Mutating a nanobody against an archaeal NADH:ubiquinone oxidoreductase subunit

The target was an archaeal NADH:ubiquinone oxidoreductase 30kDa subunit domain-containing protein, possibly just one domain of it.

Target sequence: MKRLIAIVCIDRIFAFELIYYYDINGKIIHEEKKVSKKKPAADSVCREFPVADFYEREIHEFFGIKFRNGSNEHLFLPENDEIKKPLLKKKVNKNA

Starting nanobody, numbered sequentially along the chain: EVQLVESGGGLVQAGGSLRLSCVASGINSNINYMAWYRQPPGNERDWVATIVFSRIIYADSVKGRFTVSRDNAKNTLYLQMNSLEPEDTATYYCWDMLRNIWGQGTLVTVSS

Folding the sequences together gives this model.
Amino acid sequence: MKRLIAIVCIDRIFAFELIYYYDINGKIIHEEKKVSKKKPAADSVCREFPVADFYEREIHEFFGIKFRNGSNEHLFLPENDEIKKPLLKKKVNKNA
Amino acid sequence: EVQLVESGGGLVQAGGSLRLSCVASGINSNINYMAWYRQPPGNERDWVATIVFSRIIYADSVKGRFTVSRDNAKNTLYLQMNSLEPEDTATYYCWDMLRNIWGQGTLVTVSS
């Protein structure tokens, strides 16, 4: 049984990188996608993996990537930028 | 380099509880992209939970019984295991996904 166990977004210099981690009967594999920072978007995998909604919404909020056919268009909240500052792009080390 | 050390395993009767710890150490170590896995004796690894940033996702088999938390000041990831069943018997490992580093594991034995 293939399970999506995580989606991780890394802010690279010239692009975002999405890393999809899967578990297949105890075997771990991963797949990577590069996402342009100009119009950052990726296809949602929520239809196959409903748990992806958590990851996709969080990544959308933190990095601004739009997930096509996902539920990201309503951050429910989004009015509140001050509640949360994404660890985007710039030097992440500065916040540690 | 980063090292992970699990602890807190032991023998417990069914229905009991244990809390496991995973301490990350080393230069640039952190616990931002972690998972708990377990390996029952003689079987393949079994995913338990993932913590990525602010999100924690559990395998269906442990949802409601296991809780992940972390203490960033101690660079420590925790797994609180309640309502333990004999099928929870396994060596439990923490895994740093981005660095692909595993701890040595801590054995949990649940007796009936």

All structures and binding outcomes described here were computed, not measured.

The first variant, S54K, changed a CDR2 serine that hydrogen-bonded to the target's Glu58 through both backbone and side chain. Predicted binding stayed about the same, and the starting design remained the current lead. Lys54 only grazed Glu58, forming no salt bridge, and the binder's Leu98 lost contact with the target's Val8.

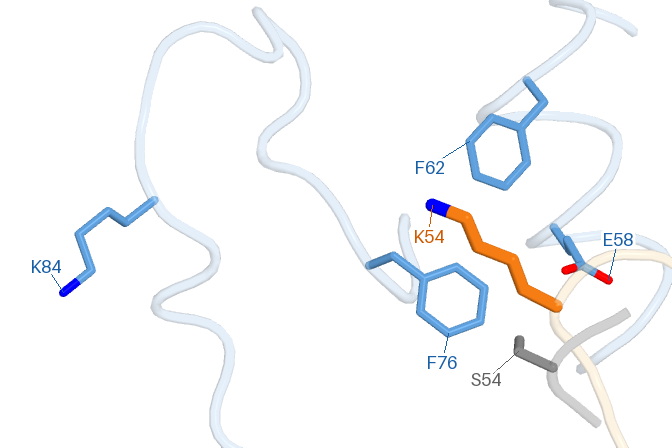
S54K near target Glu58 and Phe62, with the old side chain gray, the new one orange and target residues blue. The close-ups each come from a single predicted structure, whose polar contacts are dashed; the text counts only contacts that most of the models share.

V52T altered a CDR2 valine resting against the target's Val8 and Tyr55. It was expected neither to help nor to hurt, and was not kept. Thr52 retained Tyr55 and traded Val8 for a hydrogen bond to Glu58. The pose shifted, with gains and losses elsewhere that may have cancelled out.

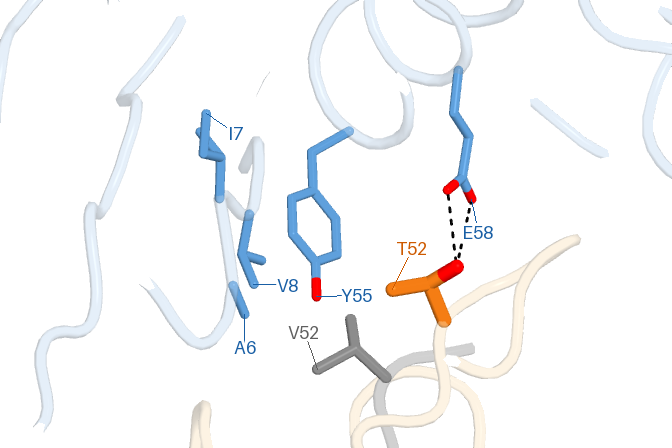
V52T with target Val8, Tyr55 and Glu58.

In CDR3, M97W replaced a methionine that touched the target's Ala6 and Tyr21 and made a backbone hydrogen bond to Tyr21. This was a far poorer predicted binder, with no reliable pose. The rigid indole was probably too bulky for a space that suited a flexible chain.

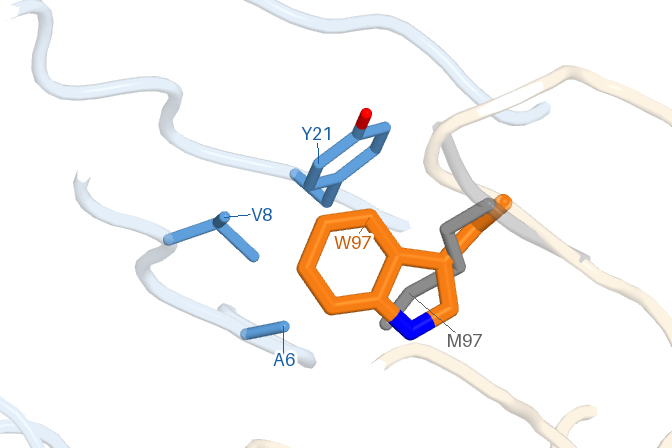
M97W laid onto the earlier pose, with target Ala6, Val8 and Tyr21.

The binder's Thr50, in CDR2, lay against the target's Ile5 and hydrogen-bonded to its backbone. T50V was expected to hurt badly, and the complex could not be modelled with confidence. Valine has nearly threonine's shape but no hydroxyl, which suggests that the hydrogen bond mattered.

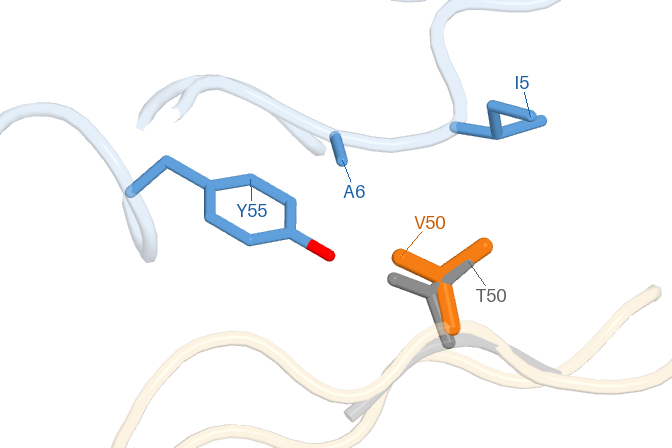
T50V laid onto the earlier pose, with target Ile5, Ala6 and Tyr55.

T50E put glutamate at the same contact with target Ile5. It too was a much poorer predicted binder, without a dependable pose. Polarity alone seemed insufficient: glutamate is longer, charged and normally unable to donate a hydrogen bond as a hydroxyl does.

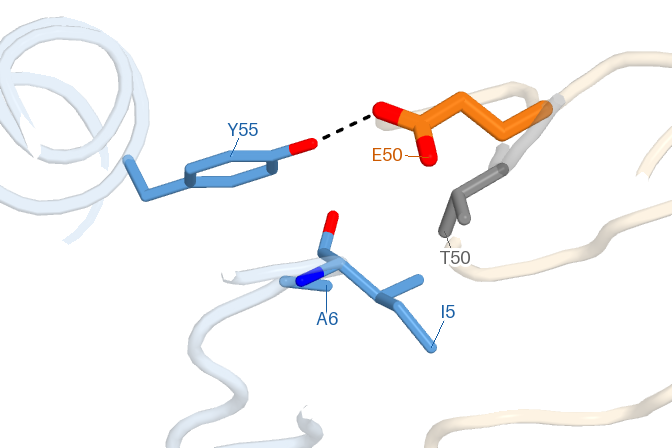
T50E with target Ile5, Ala6 and Tyr55.

F53H exchanged a CDR2 ring that leaned on Glu58 and Phe62 in a target helix. Predicted binding was essentially unchanged, so phenylalanine stayed. His53 kept only the Glu58 contact, implying that the original ring gained little from Phe62.

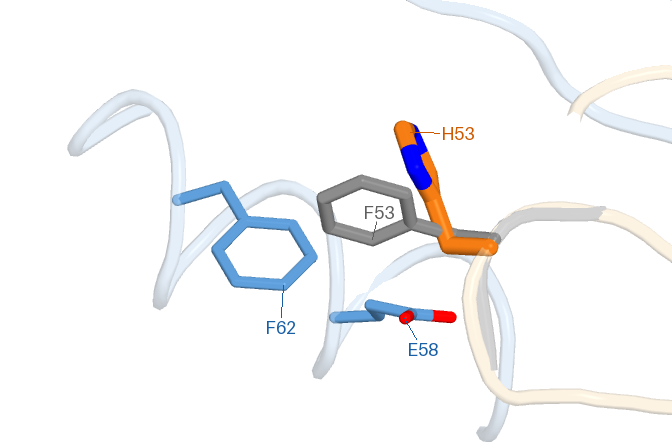
F53H with target Glu58 and Phe62, the old binder laid onto the new pose.

L98I changed a CDR3 leucine that touched the target's Val8. The variant was a poorer predicted binder. Ile98 met the target's Asn95 instead, while the binder's Ile57 lost target Val51 and its Arg55 gained target Tyr55. Branching closer to the backbone may have kept the side chain from reaching Val8.

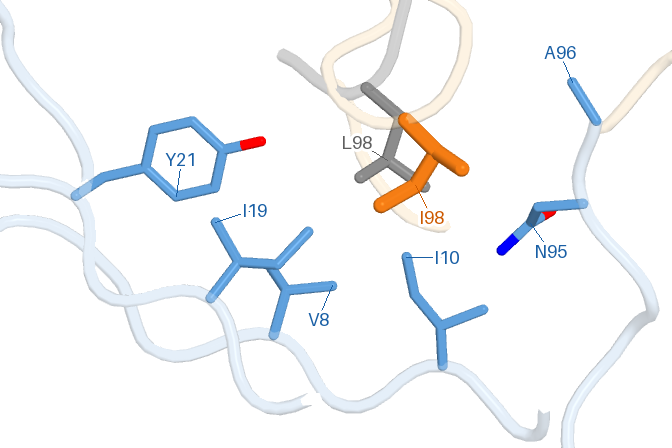
L98I with target Val8, Ile10, Tyr21 and Asn95.

M97N returned to the methionine beside target Ala6 and Tyr21. The mutation was expected to hurt severely, and no trustworthy pose emerged. With both a bulky ring and a short amide faring badly, the site appeared to need a slender, nonpolar chain.

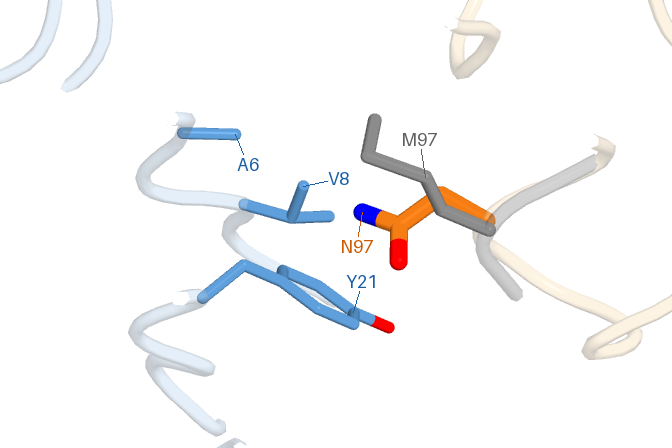
M97N laid onto the earlier pose, with target Ala6, Val8 and Tyr21.

Y33F removed the hydroxyl from a CDR1 tyrosine that sat against the target's Val8. The result was a far poorer predicted binder whose placement was uncertain. The contacts did not explain this, since the tyrosine had shown no hydrogen bond to the target.

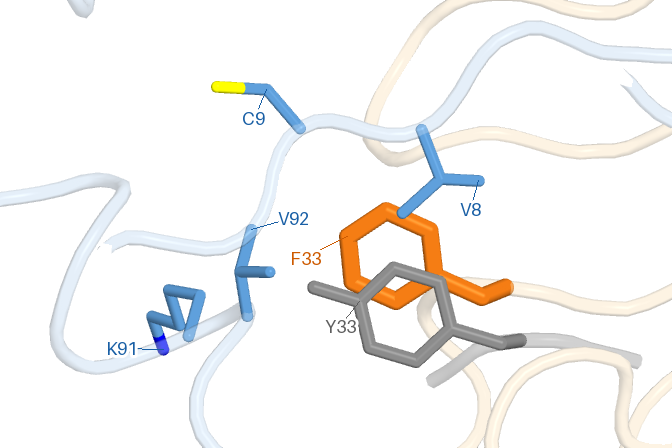
Y33F with target Val8 and Cys9.

V52M lengthened the binder's valine next to target Val8 and Tyr55. It was expected to hurt greatly, and yielded no convincing pose. Because the valine-sized threonine had been tolerated, crowding was a likely cause.

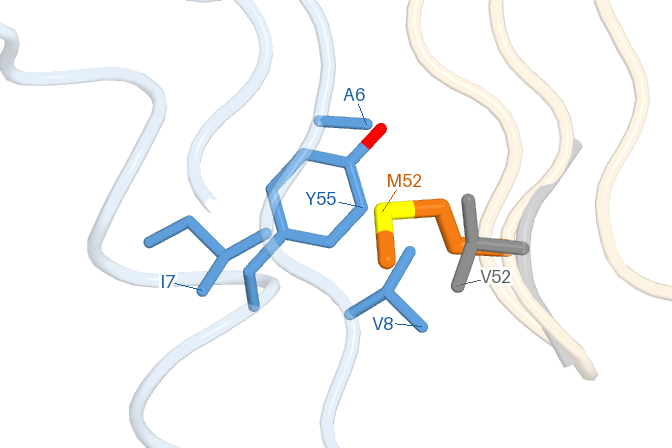
V52M laid onto the earlier pose, with target Ile7, Val8 and Tyr55.

V52I added just one carbon at that contact with target Val8 and Tyr55. This also made a much poorer predicted binder with no reliable pose. Together, the substitutions suggested that size mattered more than polarity at position 52.

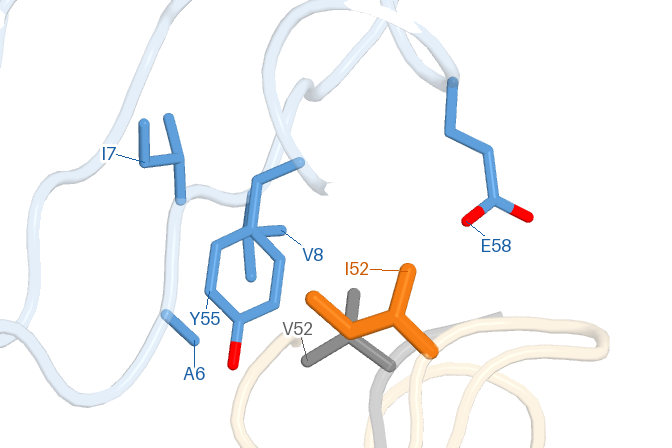
V52I with target Val8, Tyr55 and Glu58.

I57N replaced a CDR2 isoleucine that rested on the target's helical Val51 and Tyr55. The mutation was expected to help, and the variant became the current lead. Asn57 gave up those contacts and hydrogen-bonded to the backbone of target Leu4 and Ile5. An amide can both donate and accept hydrogen bonds, so it probably suited this exposed stretch of strand, alongside the binder's Thr50. Elsewhere, the binder's Trp47 gained target Asp23 and its Arg55 gained target Tyr55, while its Met97 lost target Ala6.

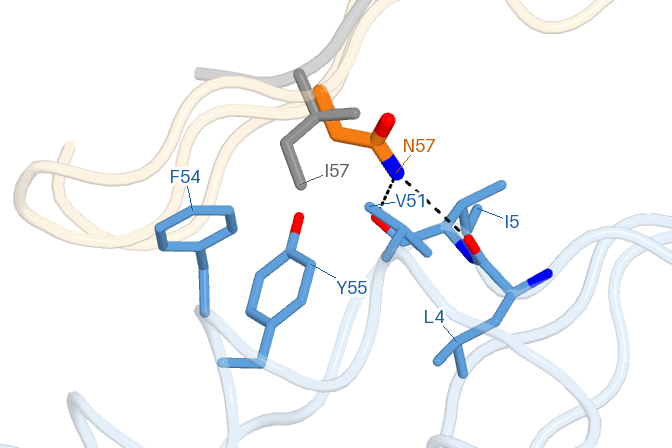
I57N with target Leu4, Ile5, Val51 and Tyr55.

S54K was then tried on the new lead, where the serine hydrogen-bonded to target Glu58. The variant was neither a better nor a poorer predicted binder, and was set aside. Lys54 made no lasting contact with the target, suggesting that the serine's bond was dispensable.

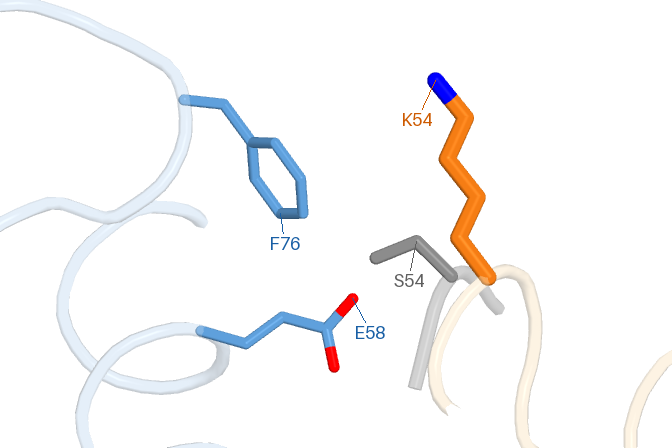
S54K with target Glu58 and Phe76.

N32Y changed a CDR1 asparagine that had no consistent target contact. It was expected to hurt substantially, leaving the pose unresolved. No lost contact accounted for this, though the large ring may have disturbed the loop.

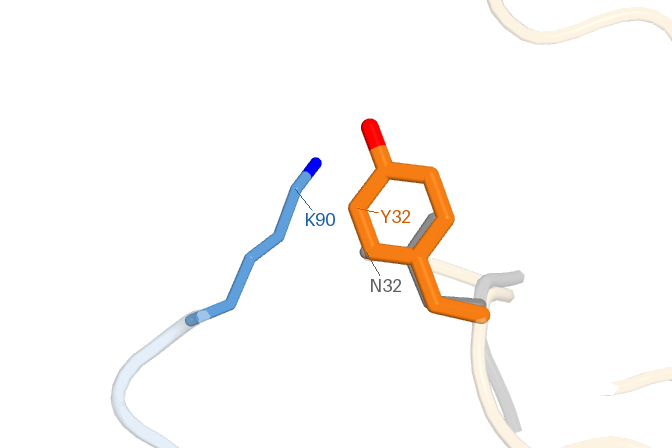
N32Y laid onto the earlier pose, with target Lys90.

R55D reversed the charge of a CDR2 arginine that, in the current lead, lay against the target's Phe54 and Tyr55. The variant was a far poorer predicted binder and could not be placed confidently. Aspartate probably offered too little nonpolar surface for those rings, while bringing a negative charge near the target's Glu58.

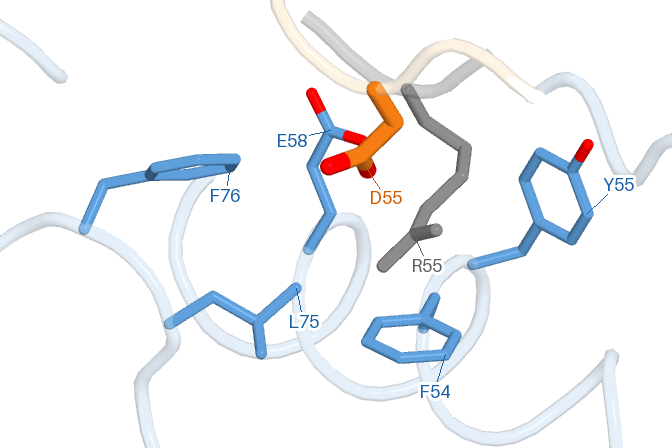
R55D with target Phe54, Tyr55 and Glu58.

F53M replaced the binder's phenylalanine, which by now touched only target Glu58. This was a better predicted binder and became the current lead, carrying I57N with it. Met53 contacted the target's Glu58, Phe62 and Phe63. Its flexible, nonpolar chain may have settled against these aromatics more readily than a rigid phenylalanine or histidine.

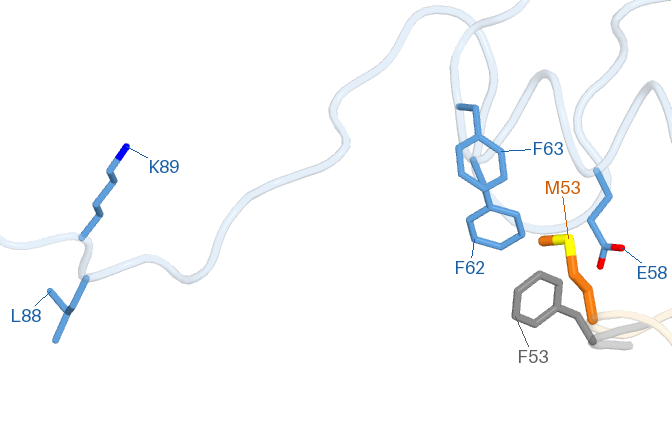
F53M with target Glu58, Phe62 and Phe63.

R55I changed the binder's arginine, now packed against target Phe54, Tyr55 and Glu58. It was expected to help, and joined I57N and F53M in the current lead. Ile55 kept all three contacts, and the binder's Ser54 gained the target's Phe76. Read alongside the aspartate result, this suggested that the site rewarded nonpolar surface and did not need a positive charge.

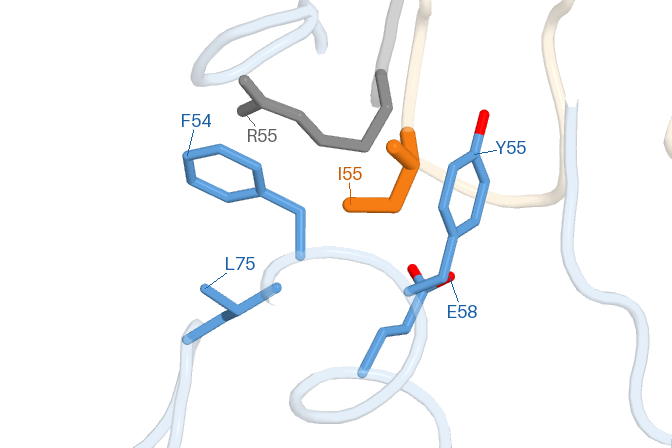
R55I with target Phe54, Tyr55 and Glu58.

S54K was tested in this setting, where the serine touched target Phe76 and hydrogen-bonded to Glu58 through backbone and side chain. It made no appreciable difference to predicted binding, and serine stayed. Lys54 kept the backbone bond and the Phe76 contact but lacked the side-chain bond, and the binder's Asn57 lost its bond to target Ile5. Again, lysine formed no salt bridge with Glu58.

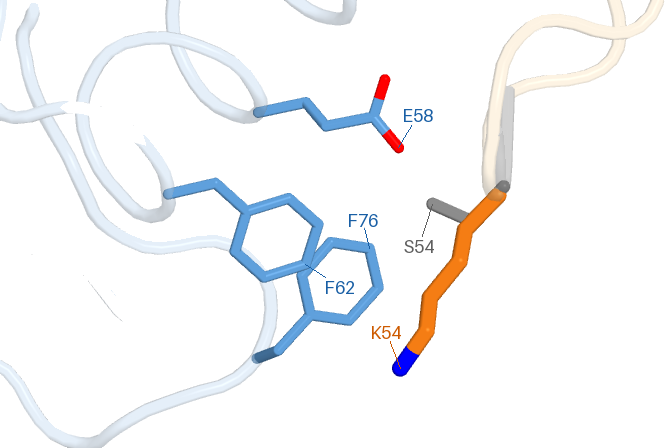
S54K with target Glu58, Phe62 and Phe76.

The best design overall was F53M+R55I+I57N, with all three mutations in CDR2. It was a far better predicted binder than the starting nanobody, and its interface was modelled with confidence.

Final sequence: EVQLVESGGGLVQAGGSLRLSCVASGINSNINYMAWYRQPPGNERDWVATIVMSIINYADSVKGRFTVSRDNAKNTLYLQMNSLEPEDTATYYCWDMLRNIWGQGTLVTVSS

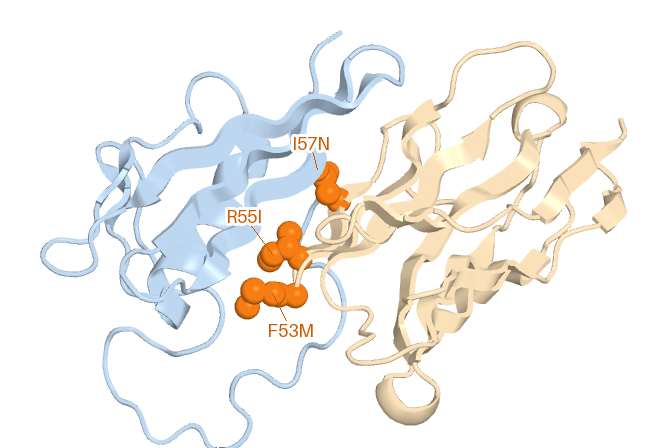
The final complex, with the target pale blue, the binder pale orange and the side chains that differ from the start as orange spheres.

The predictions favored a binder that engaged both the target's strand from Leu4 to Val8 and its helix from Phe54 to Phe62. Along the strand, they favored compact hydrogen-bonding side chains, Thr50 and Asn57, facing the backbone of target Leu4 and Ile5. Against the helix, they favored nonpolar chains: Met53 at target Glu58 and Phe62, and Ile55 at target Phe54, Tyr55 and Glu58. Binder position 54 accepted serine or lysine about equally.

Target Val8 was best covered by the binder's Tyr33, Leu98 and a valine-sized residue at 52, and target Tyr21 by the binder's slender Met97. The binder's Tyr37, Trp47, Trp95 and Trp102 together contacted target Ile5, Tyr21, Asp23 and Ile28, but were never varied, so their importance remained untested.

On the binder, the predictions argued against extra bulk at 32, 52 or 97, losing the hydroxyl at 33 or 50, an acidic residue at 50 or 55, a short polar residue at 97, and isoleucine at 98.